Designing a minibinder against a phage integrase SAM-like domain

The target is a phage integrase SAM-like domain-containing protein from Bacillaceae, and the sequence used may be just one domain of it.

Target sequence: MRKGTRKHGRVTAARKITESFTMTEMFERFMWFKNSEGLAPRTNEEYQLHFQWLLDFLAQDLSKEQMTLDVFLEWIDFMLNDKGLQPTTVNIRVRTIRAFLRWCYLEKLIDEPVHERFKPMKRSIY

Starting binder, 87 residues: DFERFFAAAMNPEITQEELRRLVEELARFPLSDIEELLEALEAKYKALQAEGKGGDPEAAEEGARFKRIFYVLKRQYKTLKAERARQ

Predicted structure:
Amino acid sequence: MRKGTRKHGRVTAARKITESFTMTEMFERFMWFKNSEGLAPRTNEEYQLHFQWLLDFLAQDLSKEQMTLDVFLEWIDFMLNDKGLQPTTVNIRVRTIRAFLRWCYLEKLIDEPVHERFKPMKRSIY
Amino acid sequence: DFERFFAAAMNPEITQEELRRLVEELARFPLSDIEELLEALEAKYKALQAEGKGGDPEAAEEGARFKRIFYVLKRQYKTLKAERARQ
């Protein structure tokens, strides 16, 4: 009676739903977006460098499922405790990556607002 | 079985391509073997950190390399564990 022999929903729609970008592909799109807003060339260079240092720590690109809070907390721990970087240096890099992750979430490239779940370190009161 | 992963952690010149291959290779192992490997790497980097605190800067640098490899492989372990649990 009902046509179980004909299916709505061709392969094309299903393929688009299952494709996702890697973190590096997301960052390339983020930089294109920032440059379209008139990002200063020096700031562009700084963002690229901060992202490269994150990739150096990770030793691999990430899928969206791998872009979890734990990964970024481990990155912060490594910069502070193994590389001995100053908190102010770490915070600069953290702010870049949080801006990137926020953009990823707003563009629906990742499913969770990971950027809200970690923050730059507070300064101690003198 | 674990020699290649330890050699990678000891190699200060390891490339991104070499690390990627190790991550892919990890998928060939049962989760219990990967857990054993992670325990061994963790024990090693903590021992090196203790030696580094004792004034051995080479131990501190080696500990950082082991810790980085530990995080790289731990990340893949979590992915594999989640994937296999859904199957």

The target's site is mostly helical. It combines acidic residues (Asp56, Asp70, Glu74, Asp77, Asp82), hydrophobic ones (Phe57, Leu58, Val71, Phe78) and Gln66 with loop residues Ala59, Gln60 and Leu62. All structures and binding outcomes here are computed, and none is an experimental finding. Each mutant makes one substitution in the best design so far and is compared with that design.

Mutant 1. What happens when binder Glu61, in helix 4, changes to Asp? Prediction: Binding is about the same. The substitution shortens the side chain and keeps its charge, and neither residue makes steady contact with the target. Glu61 stays.

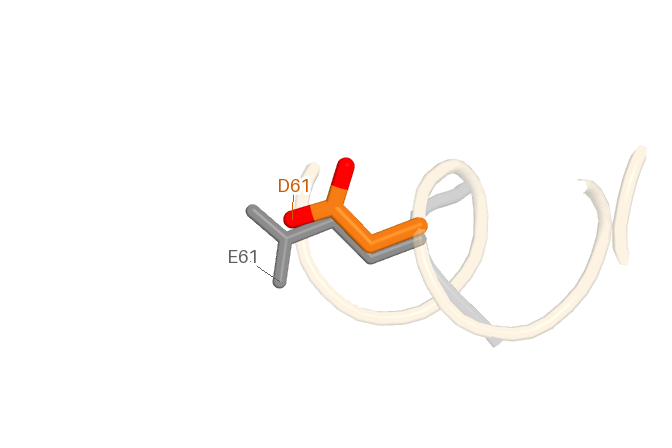
Glu61 to Asp, with the old side chain gray and the new one orange; target residues, blue in these close-ups, are too distant to appear here. The close-ups each come from a single predicted structure, whose polar contacts are dashed; the text counts only contacts that most of the models share.

Mutant 2. How does Gln49 to His, in binder helix 3, fare? Prediction: The mutant is an equally good predicted binder. Gln49 hydrogen-bonds to target Asp82, whereas His makes no lasting contact. Binder Gln76 gains a hydrogen bond to target Gln66, which may offset the loss. The starting design remains the best so far.

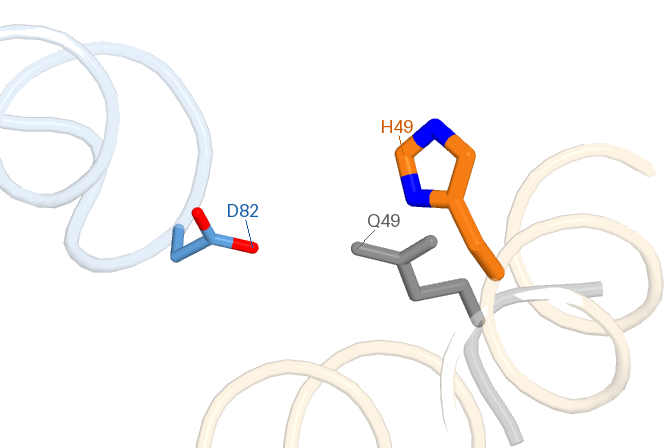
Gln49 to His, shown with target Asp82.

Mutant 3. What does Tyr71 to Met do in helix 4? Prediction: It gives a poorer predicted binder. Tyr71 lies against target Phe57 and Glu74 and hydrogen-bonds to Asp77. The mutant cannot be placed reliably on the target, plausibly because Met offers neither the ring nor the hydroxyl. Tyr71 stays.

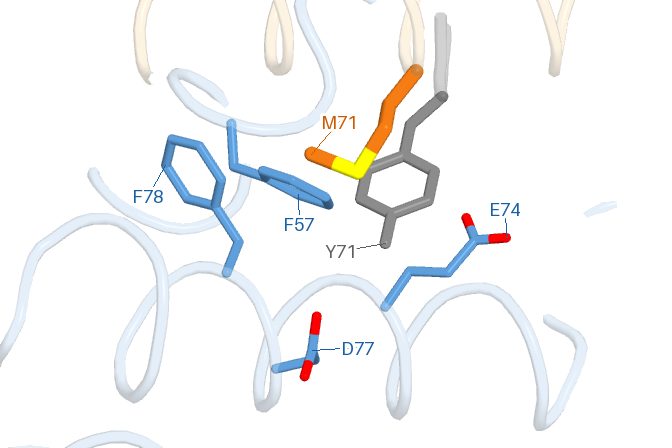
Tyr71 to Met, with target Phe57, Glu74, Asp77 and Phe78.

Mutant 4. What follows from Lys67 to Asn, also in helix 4? Prediction: This is a poorer predicted binder. Lys67 forms salt bridges with target Asp77 and Asp82 and rests against the latter. With Asn, the binding position is uncertain. A short, neutral amide probably cannot replace a long, positive side chain between two acids, and Lys67 is retained.

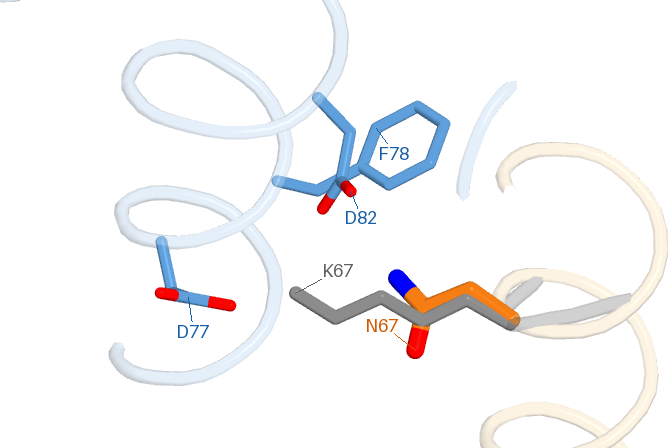
Lys67 to Asn, overlaid on the earlier design's pose, with target Asp77, Phe78 and Asp82.

Mutant 5. What is the effect of Glu62 to Lys in helix 4? Prediction: The mutant is a better predicted binder, although neither residue steadily touches the target. Binder Gln16 trades contact with target Ala59 for a hydrogen bond to the Asp56 backbone, and binder Gln76 bonds to target Gln66. The charge reversal may suit this acidic site from a distance. Lys62 is carried forward.

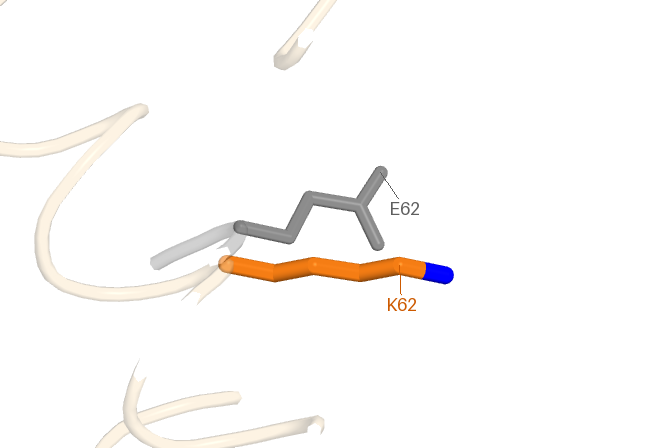
Glu62 to Lys, with no target residue near enough to draw.

Mutant 6. How does Val23 to Phe, in helix 2, compare? Prediction: It is a poorer predicted binder. Both side chains sit against target Gln60, so the contacts do not explain the drop, though the ring may be too bulky here. Val23 stays.

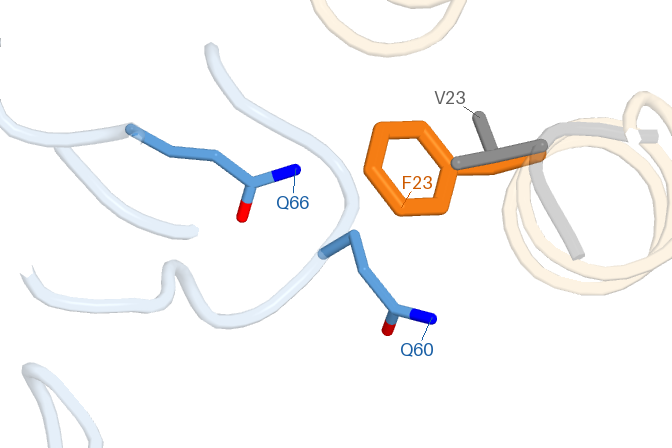
Val23 to Phe, with target Gln60 and Gln66.

Mutant 7. What happens with Arg75 to Gln in helix 4? Prediction: A far poorer predicted binder results. Arg75 hydrogen-bonds to the backbone of target Leu58 and lies against Leu58, Leu62 and Val71. The mutant has no dependable docking position. Gln may offer too little nonpolar surface for this hydrophobic patch, and it is not kept.

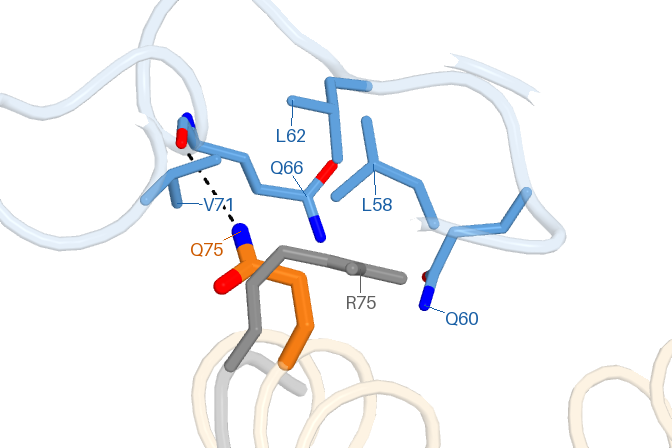
Arg75 to Gln, with target Leu58, Gln60, Leu62, Gln66 and Val71.

Mutant 8. What does Tyr71 to Trp do? Prediction: It makes a poorer predicted binder. Tyr's fit against target Phe57, Glu74 and Asp77 gives way to an uncertain placement. Trp is aromatic too, but it is larger and lacks the hydroxyl, which suggests that a ring alone is insufficient. Tyr71 stays.

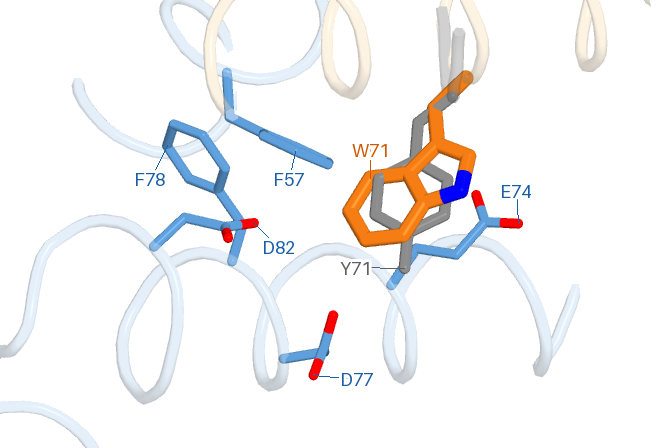
Tyr71 to Trp, with target Phe57, Glu74, Asp77, Phe78 and Asp82.

Mutant 9. How does Arg68 to Tyr, in helix 4, turn out? Prediction: The design becomes a poorer predicted binder. Arg68 hydrogen-bonds to the backbone of target Asp56 and Phe57 and touches Phe78. Tyr contacts both rings but keeps only the Asp56 bond. Binder Arg75 gains a bond to the target Phe57 backbone but leaves Leu62, while binder Gln16 and Gln76 lose their hydrogen bonds. The rigid ring may disturb the surrounding fit, and it is not adopted.

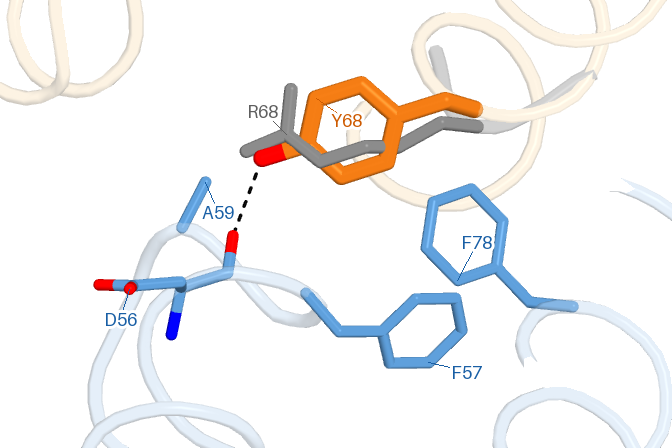
Arg68 to Tyr, with target Asp56, Phe57, Ala59 and Phe78.

Mutant 10. What comes of Arg75 to Ile? Prediction: This one is a better predicted binder. Ile gives up Arg's contacts with target Leu58, including the hydrogen bond, and nestles among Gln60, Leu62, Gln66 and Val71. Nearby, binder Val72 leaves target Ala59 and gains a backbone hydrogen bond to Gln60, among other small shifts. Given the Gln result, compact hydrophobic packing seems more useful here than polarity. Ile75 is carried forward.

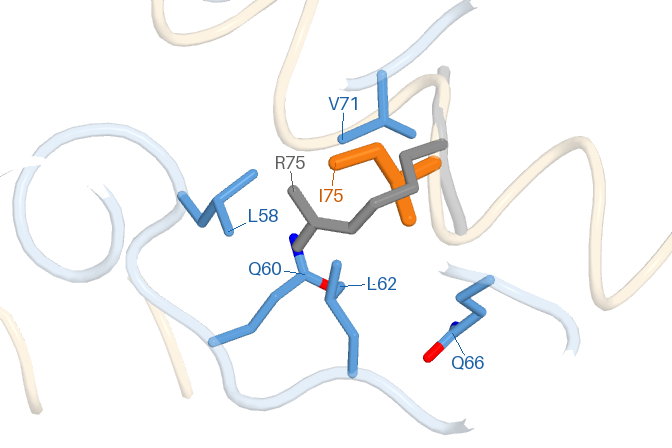
Arg75 to Ile, with target Leu58, Gln60, Leu62, Gln66 and Val71.

Mutant 11. What does Lys67 to Asn do now that Lys62 and Ile75 are present? Prediction: It yields a far poorer predicted binder. Asn cannot reproduce the salt bridges to target Asp77 and Asp82, and again no trustworthy pose emerges. The earlier gains evidently do not make up for this charge pairing, so Lys67 stays.

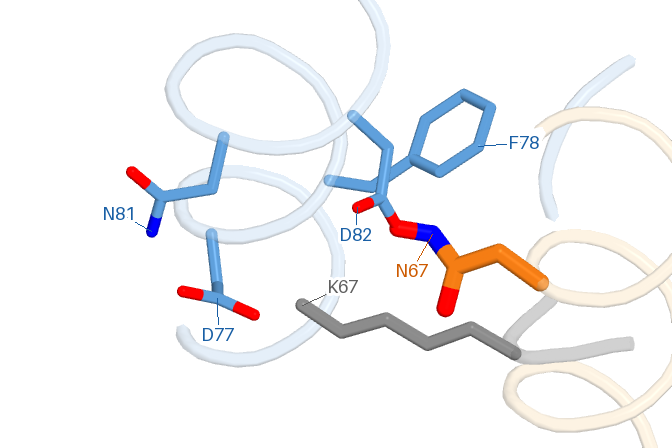
Lys67 to Asn, with target Asp77, Phe78, Asn81 and Asp82.

Mutant 12. And Lys67 to Phe? Prediction: The mutant is a far poorer predicted binder. Both salt bridges vanish, the binder shifts, and Phe only grazes target Glu74. Binder Tyr71 also loses its bond to target Asp77, and binder Lys74 its salt bridge to target Glu74. Bulk appears to be no substitute for charge, and Lys67 remains.

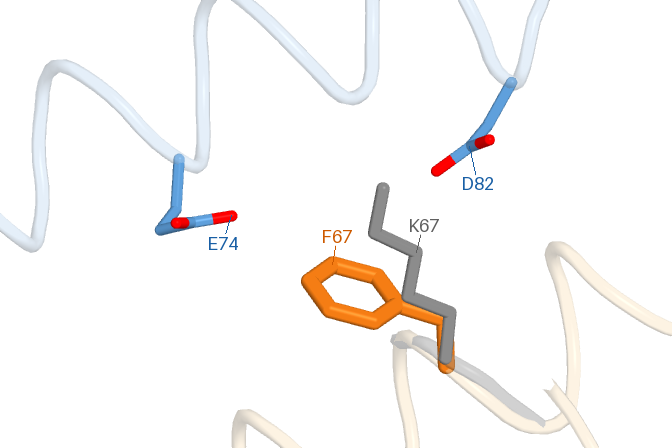
Lys67 to Phe, with the old binder overlaid on the new pose and target Glu74 and Asp82 shown.

Mutant 13. How does Ile75 to Met compare? Prediction: It is a far poorer predicted binder. Met still touches target Gln66 and Val71 and adds a backbone hydrogen bond to Gln66, but loses Gln60 and Leu62. Binder Lys67 swaps target Asp82 for Glu74, and binder Tyr71 picks up new hydrogen bonds. Since both side chains are hydrophobic, Ile's branched shape probably matters. Ile75 stays.

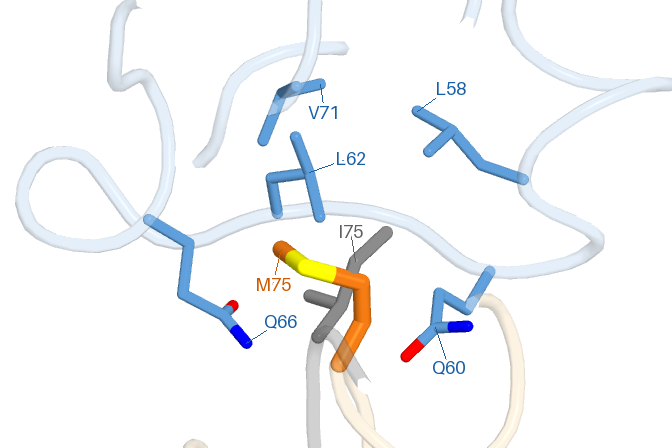
Ile75 to Met, with target Leu58, Gln60, Leu62, Gln66 and Val71.

Mutant 14. What is the effect of Arg68 to Gln? Prediction: It produces a far better predicted binder. Like Arg in this design, Gln hydrogen-bonds to the backbone of target Asp56 and Phe57 and lies against Phe57 and Phe78. Binder Gln76 gains a bond to target Gln60, while binder Gln16 leaves target Ala59. These contacts hardly explain so large a gain, but a smaller, neutral donor may fit beside the rings more easily than Arg or Tyr. Gln68 is carried forward.

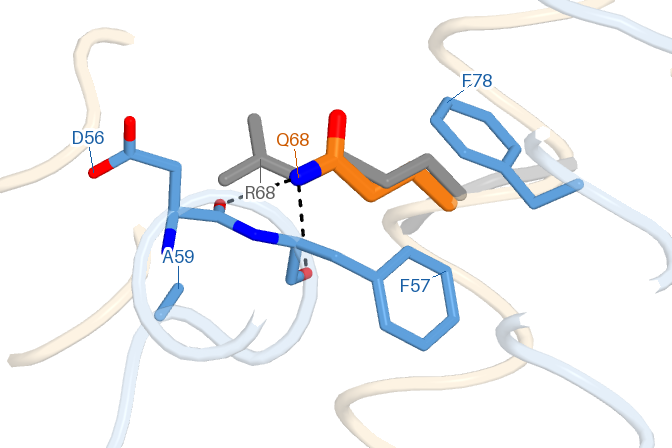
Arg68 to Gln, with target Asp56, Phe57, Ala59 and Phe78.

Mutant 15. What follows from Tyr71 to Asp? Prediction: This is a far poorer predicted binder. Asp loses the contacts with target Phe57 and Asp77 and puts a negative charge against target Glu74, where repulsion is likely. As with Met and Trp, the pairing of ring and hydroxyl is missing. Tyr71 stays.

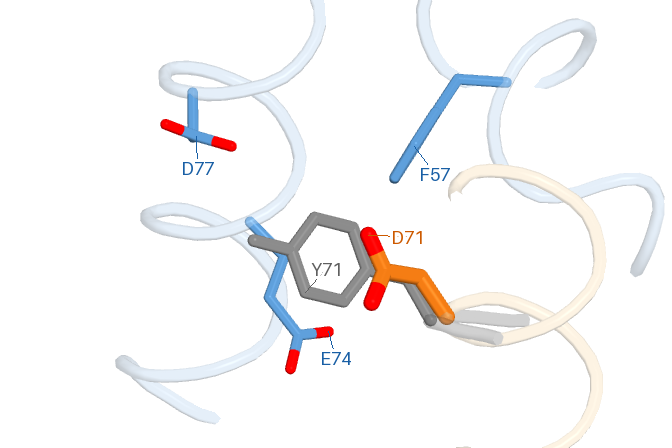
Tyr71 to Asp, with target Phe57, Glu74 and Asp77.

Mutant 16. How does Ala64 to Leu, in helix 4, fare? Prediction: A far poorer predicted binder emerges. Both residues touch target Asp82, but with Leu, binder Gln68 loses its packing against target Phe57 and Phe78, and binder Lys74 loses its salt bridge. The larger side chain may wedge the helix away from the target. Ala64 stays.

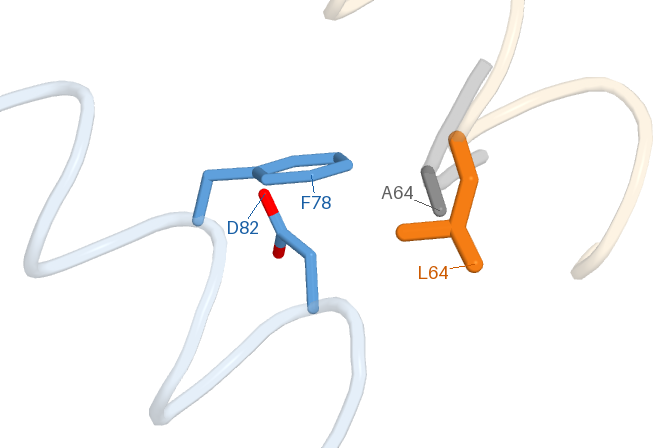
Ala64 to Leu, with target Phe78 and Asp82.

Mutant 17. What does Lys78 to Arg do in helix 4? Prediction: The mutant is a better predicted binder. Its salt bridge moves from target Asp70 to Glu74. Binder Gln76 switches from target Gln60 to Gln66, and binder Ile75 loses contact with target Leu62. Arg's broad, charged tip may pair more favorably along this acidic stretch. Arg78 is carried forward.

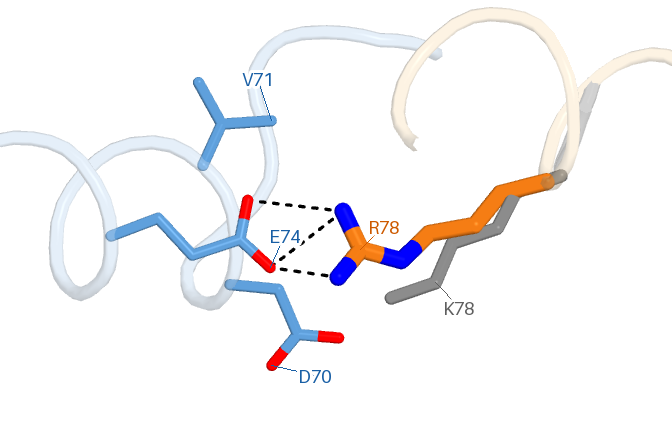
Lys78 to Arg, with target Asp70, Val71 and Glu74.

The best design overall combines Glu62 to Lys, Arg68 to Gln, Arg75 to Ile and Lys78 to Arg. It is a far better predicted binder than the starting design, and its interface is modelled with confidence.

Final sequence: DFERFFAAAMNPEITQEELRRLVEELARFPLSDIEELLEALEAKYKALQAEGKGGDPEAAEKGARFKQIFYVLKIQYRTLKAERARQ

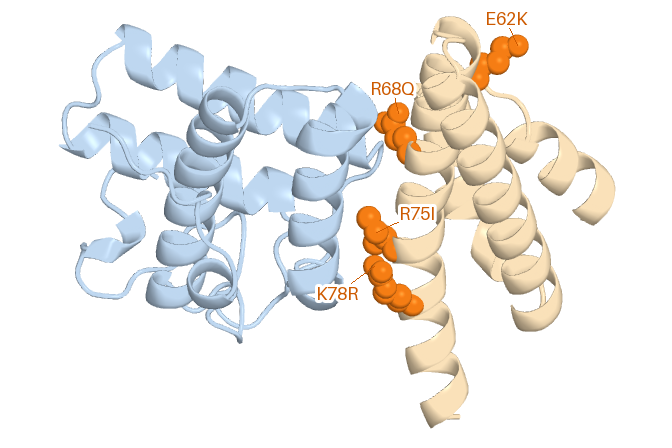
The final complex, with the target pale blue, the binder pale orange and the side chains that differ from the start as orange spheres.

The predictions favor an interface carried mainly by binder helix 4. Toward the target's acids, they favor Lys67 bridging Asp77 and Asp82, and Arg78 pairing with Glu74, with Lys62 helping without direct contact. They favor Tyr71 for its ring against target Phe57 and its hydrogen bond to Asp77, and the compact amide of Gln68 for the backbone of target Asp56 and Phe57. Branched, hydrophobic Ile75 suits the patch around target Val71, while small residues suit binder positions 23 and 64.

The predictions argue against removing the charge at binder position 67, replacing Tyr71 (especially with an acid), placing Gln or Met at 75, and putting bulky rings or larger hydrophobic groups at 23, 64 or 68.